The target is an HTH tetR-type domain-containing protein.

Target sequence: MKMTANRIKAVALSHFARYGYEGTSLANIAQEVGIKKPSIYAHFKGKEELYFTCLESALQKDLQSFTDDIENFSKSSTEELLVNLLKGYAKRFGESEESMFWLRTSYFPPDAFREQIIDKANVHIENVGKLLFPVFKRASEQDELHNIEVKNALEAFLCLLDGLMVELLYAGLNRFETRLEASWKVFWRGLSN

Starting nanobody, numbered sequentially along the chain: EVQLVESGGGLVQPGGSLRLSCAASGFSFDEDDIIHWVRRAPGKGEELVARLIIIVGLTYYADSVKGRFTISADISKNTAYLQMNSLRVEDTAVYYCARRTLVPPRDGPPRHLYHWGQGTLVTVSS

Predicted complex (target, then binder):
């Protein structure tokens, strides 16, 4: 029954986001959904399948968020667009269990799934790069970038994004904002001069 | 001349299937394109049915068609598709293909907005 499967996924994602893989119990998920534990097995083979189903949903949501931001800021300067992408990540981390789950998992994967999750994270960042490449290409065509190749500007931005996500996860919003403000001044000066 | 031409509409019974095609003419679909299928039922406004962001394969479907319709594109054939399965009477509408780029030029003429086809009629009835 598709409605029950969606409810199981939603509750499971919340539990994985809060308690991690090892701390999540199928019994507790079933109780919150209002079903018996064996009913989960009518929809999913087990905790591992449910976990990766939730992870894939969170990854797709993250790609959609980048697409939404690009569209929402498509008429803004490239600098404003890019800064709002970075700030959008911080906002979603504070407001969305999907974002918290994805970010926690990508940087601190369970040992049992470390390699598989790293592979998924690498594919995901490649996809984020694909979404952002035309932003940098347009910026170059419109003389917003100087003395730098589009590919290198993109790679530098992805590096900055990664570093700021670590600050957000490890030290919280205050350090994220401090590091964004400082690093952005240097970063943008380097691209636009 | 830049055109999108829809085809594949027609009369079909409830539960049946149709595949709509959207062929680009005068330009080529690119990985940066976002393809939309929009429908207009009699007496109703426009409904976004499906959207495809080609470069990453990311799709959106309206709740009313989710699980029944599949959007796709074949850049080598310069054509986008909407596979419609398990059709219902309420799917009766004129279906339009529309296109824009993810990142449009800021200072270009309106040609950077949606390109629209003329539509193809889908009628689902006994």
């Amino acid at each position: 029954m598709k409605m029950t499967a969606n409810r199981i996924k939603a509750v499971a994602l919340s539990h994985f986001a809060r308690y991690g893989y090892e701390g999540t119990s199928l019994a507790n998920i079933a109780q919150e959904v209002g079903i018996k534990k064996p009913s989960i097995y009518a929809h999913f083979k087990g905790k591992e399948e449910l976990y990766f189903t939730c992870l894939e949903s969170a990854l797709q949501k993250d790609l959609q968020s980048f697409t939404d931001d690009i569209e929402n800021f498509s008429k803004s300067s490239t600098e404003e667009l890019l800064v709002n992408l970075l700030k959008g990540y911080a906002k979603r981390f504070g407001e969305s269990e999907e974002s918290m789950f994805w970010l926690r998992t990508s940087y601190f994967p369970p040992d049992a799934f470390r390699e598989q999750i790293i592979d998924k994270a690498n594919v995901h960042i490649e996809n984020v790069g694909k979404l952002l490449f035309p932003v940098f290409k347009r910026a170059s065509e419109q003389d917003e970038l100087h003395n730098i190749e589009v590919k290198n500007a993109l790679e530098a931005f992805l590096c900055l994004l990664d570093g700021l996500m670590v600050e957000l996860l490890y030290a919280g919003l205050n350090r994220f904002e401090t590091r964004l403000e400082a690093s952005w001044k240097v970063f943008w000066r380097g691209l636009s001069n | 001349e830049v055109q999108l031409v829809e085809s594949g509409g027609g009369l079909v019974q409830p539960g049946g299937s149709l595949r709509l095609s959207c062929a680009a003419s005068g330009f080529s679909f690119d990985e940066d394109d976002i393809i939309h299928w929009v429908r207009r039922a009699p007496g109703k406004g426009e409904e976004l049915v499906a959207r495809l962001i080609i470069i990453v394969g990311l799709t959106y479907y309206a709740d009313s068609v989710k699980g029944r319709f599949t959007i796709s594109a074949d850049i080598s054939k310069n054509t986008a598709y909407l596979q419609m399965n398990s059709l219902r009477v309420e799917d009766t509408a004129v279906y339009y293909c529309a296109r824009r780029t993810l990142v449009p030029p800021r200072d270009g003429p309106p040609r950077h907005l949606y390109h629209w086809g003329q539509g193809t009629l889908v009628t689902v009835s006994s």

All structures and outcomes described here come from a model's predictions, and none has been measured.

The R106W mutant, in the binder's CDR3, is predicted to bind more weakly than the starting design. Arg106 forms a salt bridge with target Glu144 and hydrogen bonds with Thr78, Gln142 and the backbone of Ser76, while lying against Ser77 and the like-charged Arg138. Tryptophan covers much the same patch but makes none of these polar bonds. Their loss probably outweighs both the relief of charge repulsion and a new contact between binder Leu102 and target Glu71. Arg106 stays.

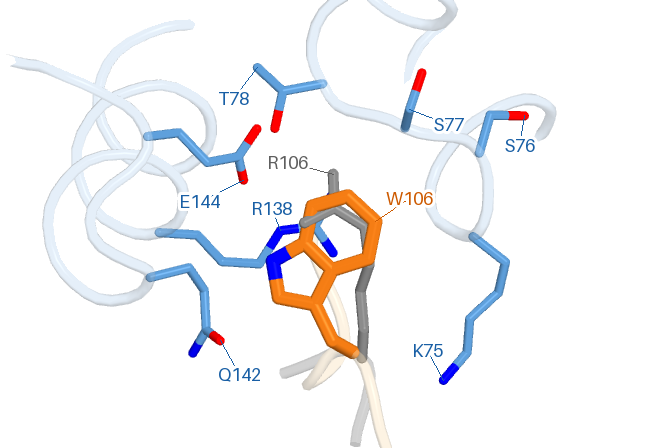
R106W, with the old side chain in gray, the new one in orange and target residues in blue, including Ser76, Thr78, Arg138, Gln142 and Glu144. In every panel, a dashed line is a polar contact in that particular model; the text goes by what most predictions agree on, which may be fewer bonds.

R51L, in CDR2, is disfavored by the calculation relative to the start. Binder Arg51 donates a hydrogen bond to target Gln64, whereas the shorter, nonpolar leucine cannot and finds no lasting contact. The missing bond is the likely cost, and the replacement is dropped.

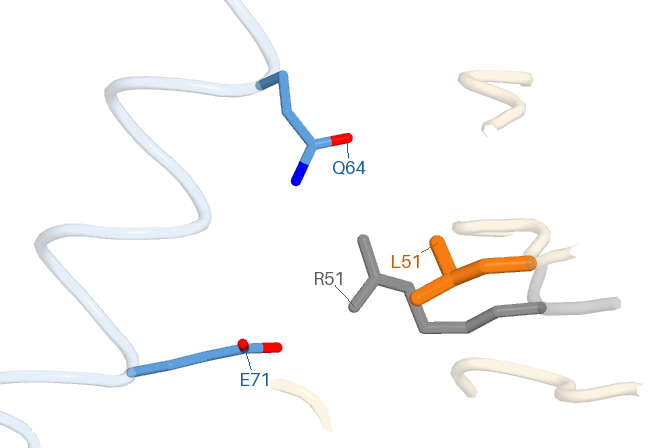
R51L beside target Gln64 and Glu71.

For I53N, also in CDR2, the predicted effect is negative. Binder Ile53 rests against target Thr67. Asparagine hydrogen-bonds to that threonine instead, and the bond from binder Arg51 to target Gln64 disappears. The new polar contact seems a poor trade for nonpolar packing plus an existing hydrogen bond, so the starting design stands.

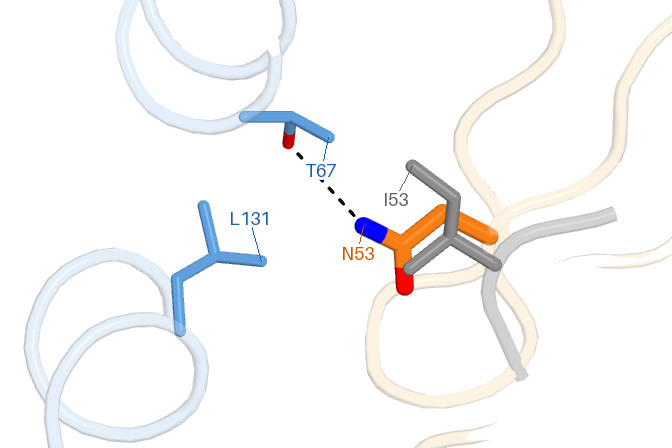
I53N with target Thr67 and Leu131.

The CDR1 mutant F29L leaves the prediction essentially unchanged. Neither phenylalanine nor leucine keeps in contact with the target, which may be why exchanging one hydrophobic side chain for another matters little here. Phe29 is retained.

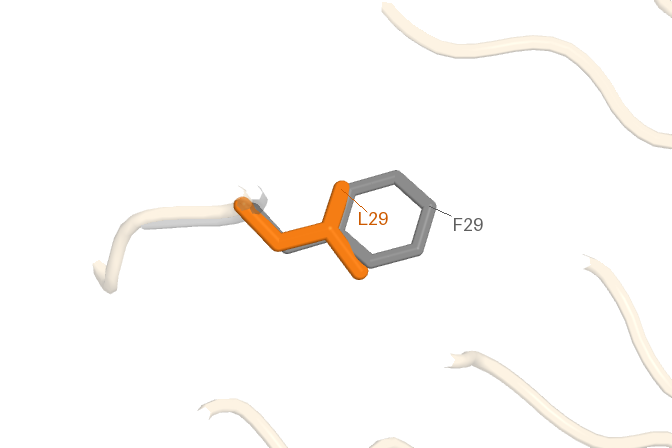
F29L, with no target residue near enough to be drawn.

R51H is computed to be about as favorable as the start. Histidine preserves the hydrogen bond that arginine makes to target Gln64. Set beside the leucine result, this suggests that position 51 depends more on a hydrogen-bonding group than on arginine's length or full positive charge. With no clear gain, the design keeps Arg51.

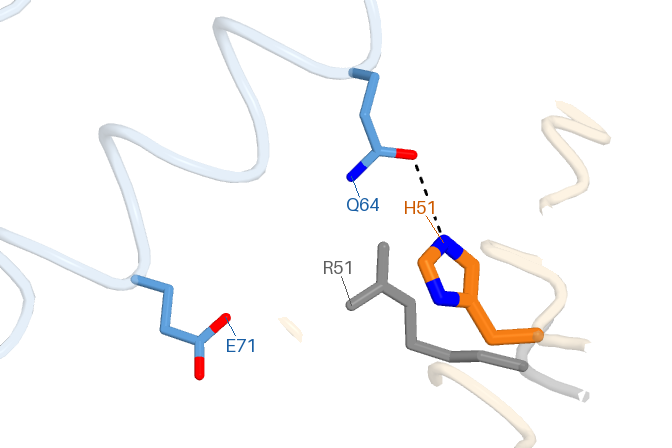
R51H near target Gln64 and Glu71.

With I55V in CDR2, the binder is predicted to bind more tightly. Both side chains sit against target Lys130, whose long aliphatic stem offers a surface for nonpolar packing. Valine keeps the branched shape with one carbon fewer and may fit more easily, though the contacts themselves show no difference. This mutant becomes the best design so far.

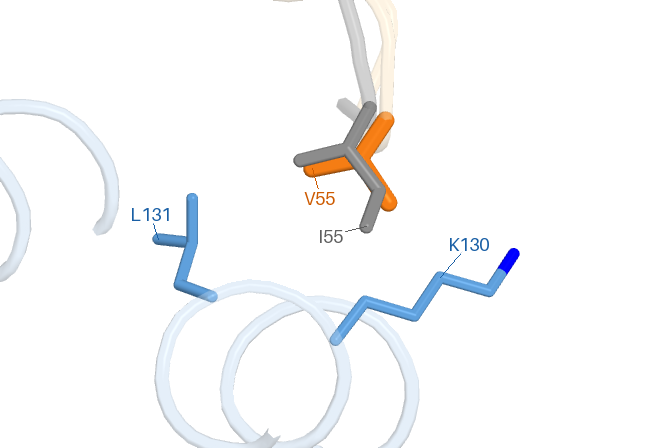
I55V next to target Lys130 and Leu131.

The next mutant adds P105D, R106P and Y114L, all in CDR3, to that design and is far less likely to bind, by the model. Beforehand, binder Pro105 and Tyr114 have no stable target contacts, while Arg106 bonds to target Thr78, Gln142 and Glu144. The mutant cannot be placed reliably on the target, so its contacts are unknown. Proline cannot supply arginine's side-chain bonds, and moving a proline along the loop could alter its shape, but the three effects cannot be separated. None of the replacements is kept.

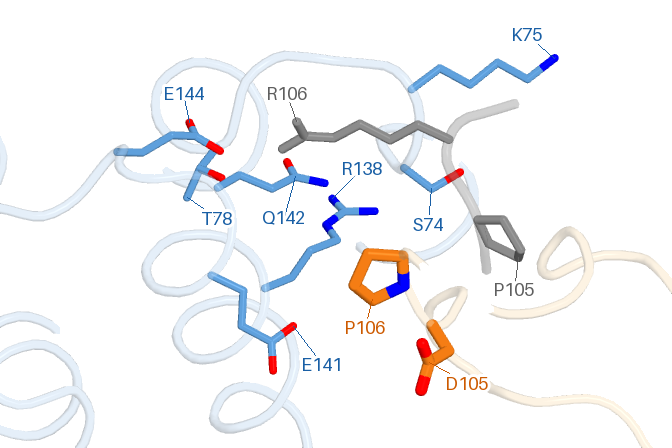
R106P and P105D, with the mutant laid onto the earlier design's pose, near target residues including Thr78, Arg138, Gln142 and Glu144.

L102T, in CDR3, is computed to be unfavorable against the best design so far. Binder Leu102 makes a hydrophobic contact with target Leu131. The smaller, more polar threonine loses it and only grazes target Ile70 and Pro134, probably leaving this nonpolar patch poorly filled. Leucine stays.

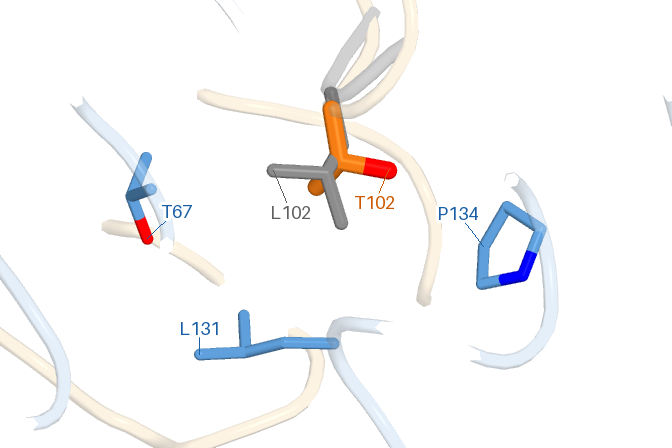
L102T among target Thr67, Leu131 and Pro134.

Reversing a CDR3 charge with R111E has a roughly neutral predicted effect. Binder Arg111 lies against target Glu71 and hydrogen-bonds to Asn72, while glutamate has no persistent partner. Those arginine contacts therefore appear to contribute little. The replacement is not carried forward.

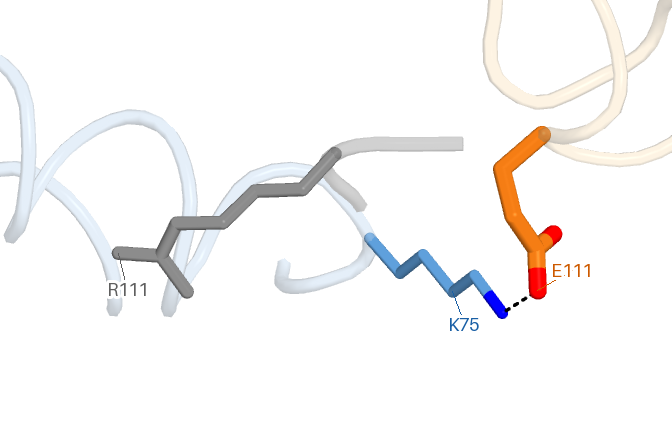
R111E near target Lys75, with the old binder laid onto the new pose.

R51L, now made in the design carrying Val55, is predicted to weaken binding. As before, leucine gives up the hydrogen bond to target Gln64 and gains nothing in return. The same result in two backgrounds supports a preference for a hydrogen-bonding side chain here, and Arg51 remains.

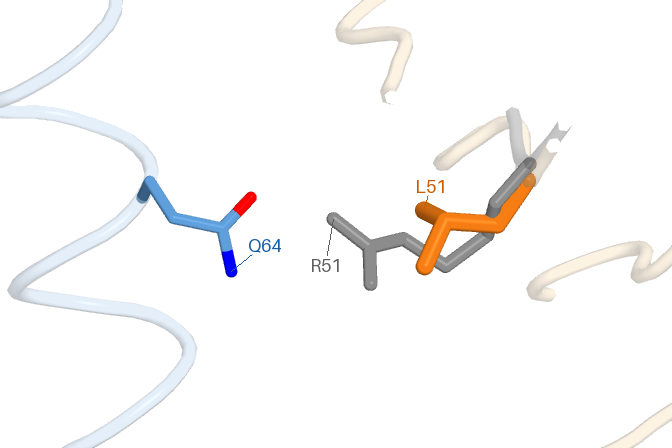
R51L with target Gln64.

The calculation favors G108L, in CDR3. Binder Gly108 only brushes target Lys75, leucine makes no consistent contact, and binder Pro104 loses its packing against target Ser74. The contacts do not explain the gain. One possibility is that replacing a flexible glycine limits the shapes the loop can adopt. The best design so far now carries I55V and G108L.

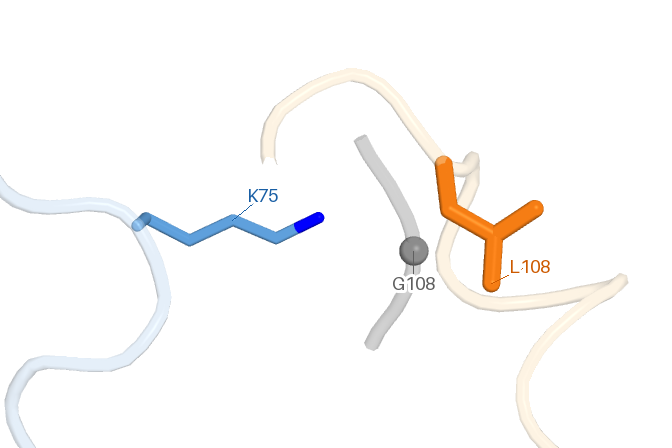
G108L beside target Lys75.

The CDR2 mutant V56A is less likely to bind than that design, by the model. Binder Val56 touches both Asn127 and Leu131 on a target helix, but alanine reaches only Leu131. Removing two methyl groups presumably leaves too little side chain to span the pair, and valine is retained.

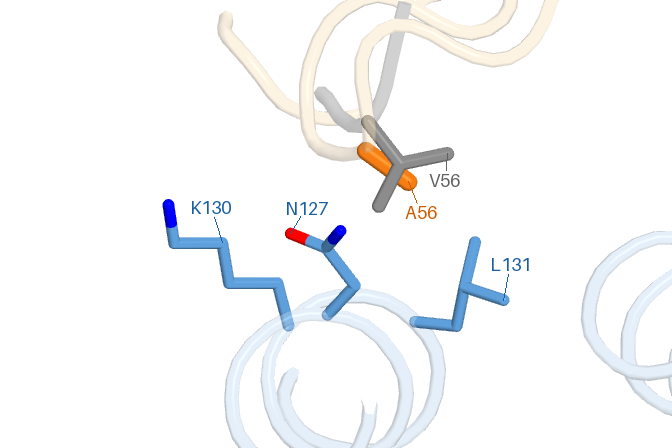
V56A facing target Asn127, Lys130 and Leu131.

Together, D32Y in CDR1, I53V in CDR2 and R111K in CDR3 have a positive predicted effect. Binder Tyr32 lies against target Pro134, as aspartate does before it. Val53 makes only glancing contact with target Thr67 and Leu131, where isoleucine packs against Thr67. Neither residue at position 111 holds a target contact in this background, and binder Pro104 regains its contact with target Ser74. An aromatic ring generally suits a proline surface better than a carboxylate does, but no mutant isolates any of these replacements, so the credit belongs to the set. All three enter the best design so far.

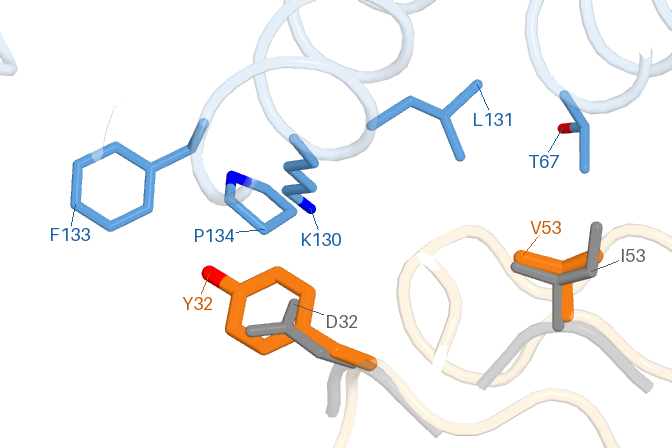
D32Y and I53V with target Thr67, Lys130, Leu131, Phe133 and Pro134.

L108Y is disfavored by the calculation. In the current design, binder Leu108 has a backbone hydrogen bond to target Lys75. Tyrosine packs against that lysine instead, and binder Pro110 also comes into contact with it. The bulkier ring may shift the loop away from the geometry the hydrogen bond needs, a cost the added packing apparently does not repay. Leu108 is kept.

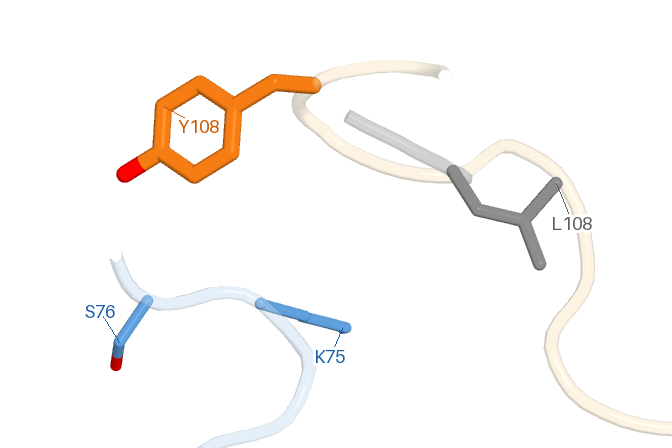
L108Y near target Lys75 and Ser76, with the old binder laid onto the new pose.

R106G is predicted to bind more weakly than the best design so far. Binder Arg106 runs along the target loop from Lys75 to Ser77, hydrogen-bonds to Thr78, Gln142 and the Ser76 backbone, and pairs with Glu144. Glycine has only faint contact with target Arg138 and Gln142. As with tryptophan, the loss of the polar network is the likely cause, and arginine stays.

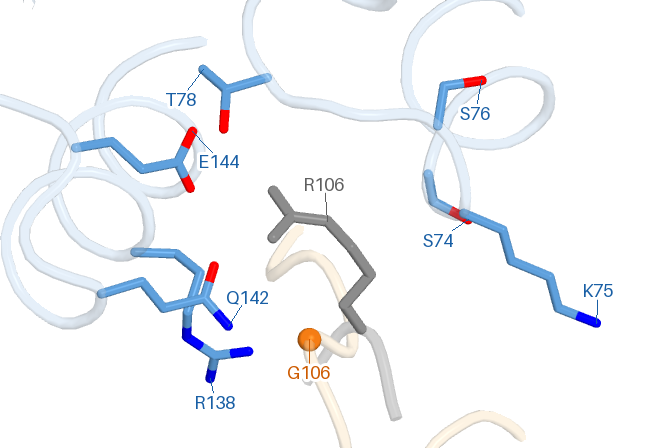
R106G among target residues including Ser76, Thr78, Arg138, Gln142 and Glu144.

The best design overall carries D32Y, I53V, I55V, G108L and R111K. It is computed to be far more favorable than the start, and its interface is predicted with confidence.

Final sequence: EVQLVESGGGLVQPGGSLRLSCAASGFSFDEYDIIHWVRRAPGKGEELVARLVIVVGLTYYADSVKGRFTISADISKNTAYLQMNSLRVEDTAVYYCARRTLVPPRDLPPKHLYHWGQGTLVTVSS

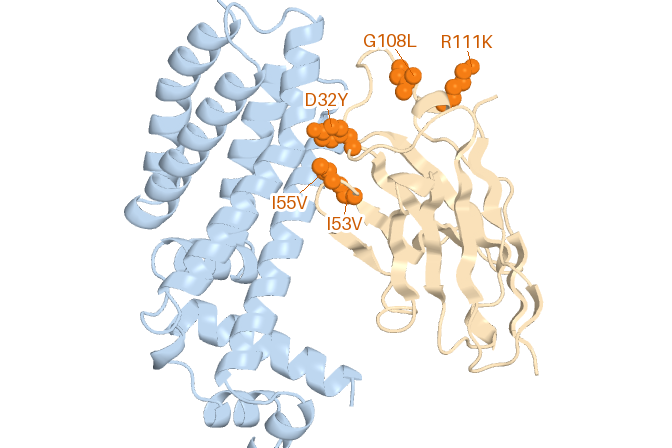
The whole final complex, with the target in pale blue, the binder in pale orange and side chains that differ from the start as orange spheres.

Against this target, the predictions favor nonpolar packing along the helical surface from Asn127 to Arg138, supported by well-placed polar bonds. Binder Val55 and Val56 cover target Asn127, Lys130 and Leu131, with valine preferred to isoleucine at 55 and to alanine at 56. Binder Leu102 supplies a larger hydrophobic side chain for target Ile70 and Leu131. Binder Tyr32 and Val103 meet target Pro134, and binder Leu58 meets target Leu63 and Gln64, though their individual contributions are untested.

Among the polar positions, the model favors arginine at binder 106, where one side chain reaches target Ser76, Thr78, Gln142 and Glu144. Position 51 does best with a hydrogen-bonding residue: arginine or histidine engages target Gln64 in earlier designs, and in the final one Arg51 joins binder Arg100 in salt bridges to target Glu71. At 108, leucine is preferred to glycine and tyrosine, for less certain reasons. The predictions advise against leucine at 51, small polar residues in place of the nonpolar ones at 53 and 102, and giving up Arg106, even for a large ring that covers the same surface.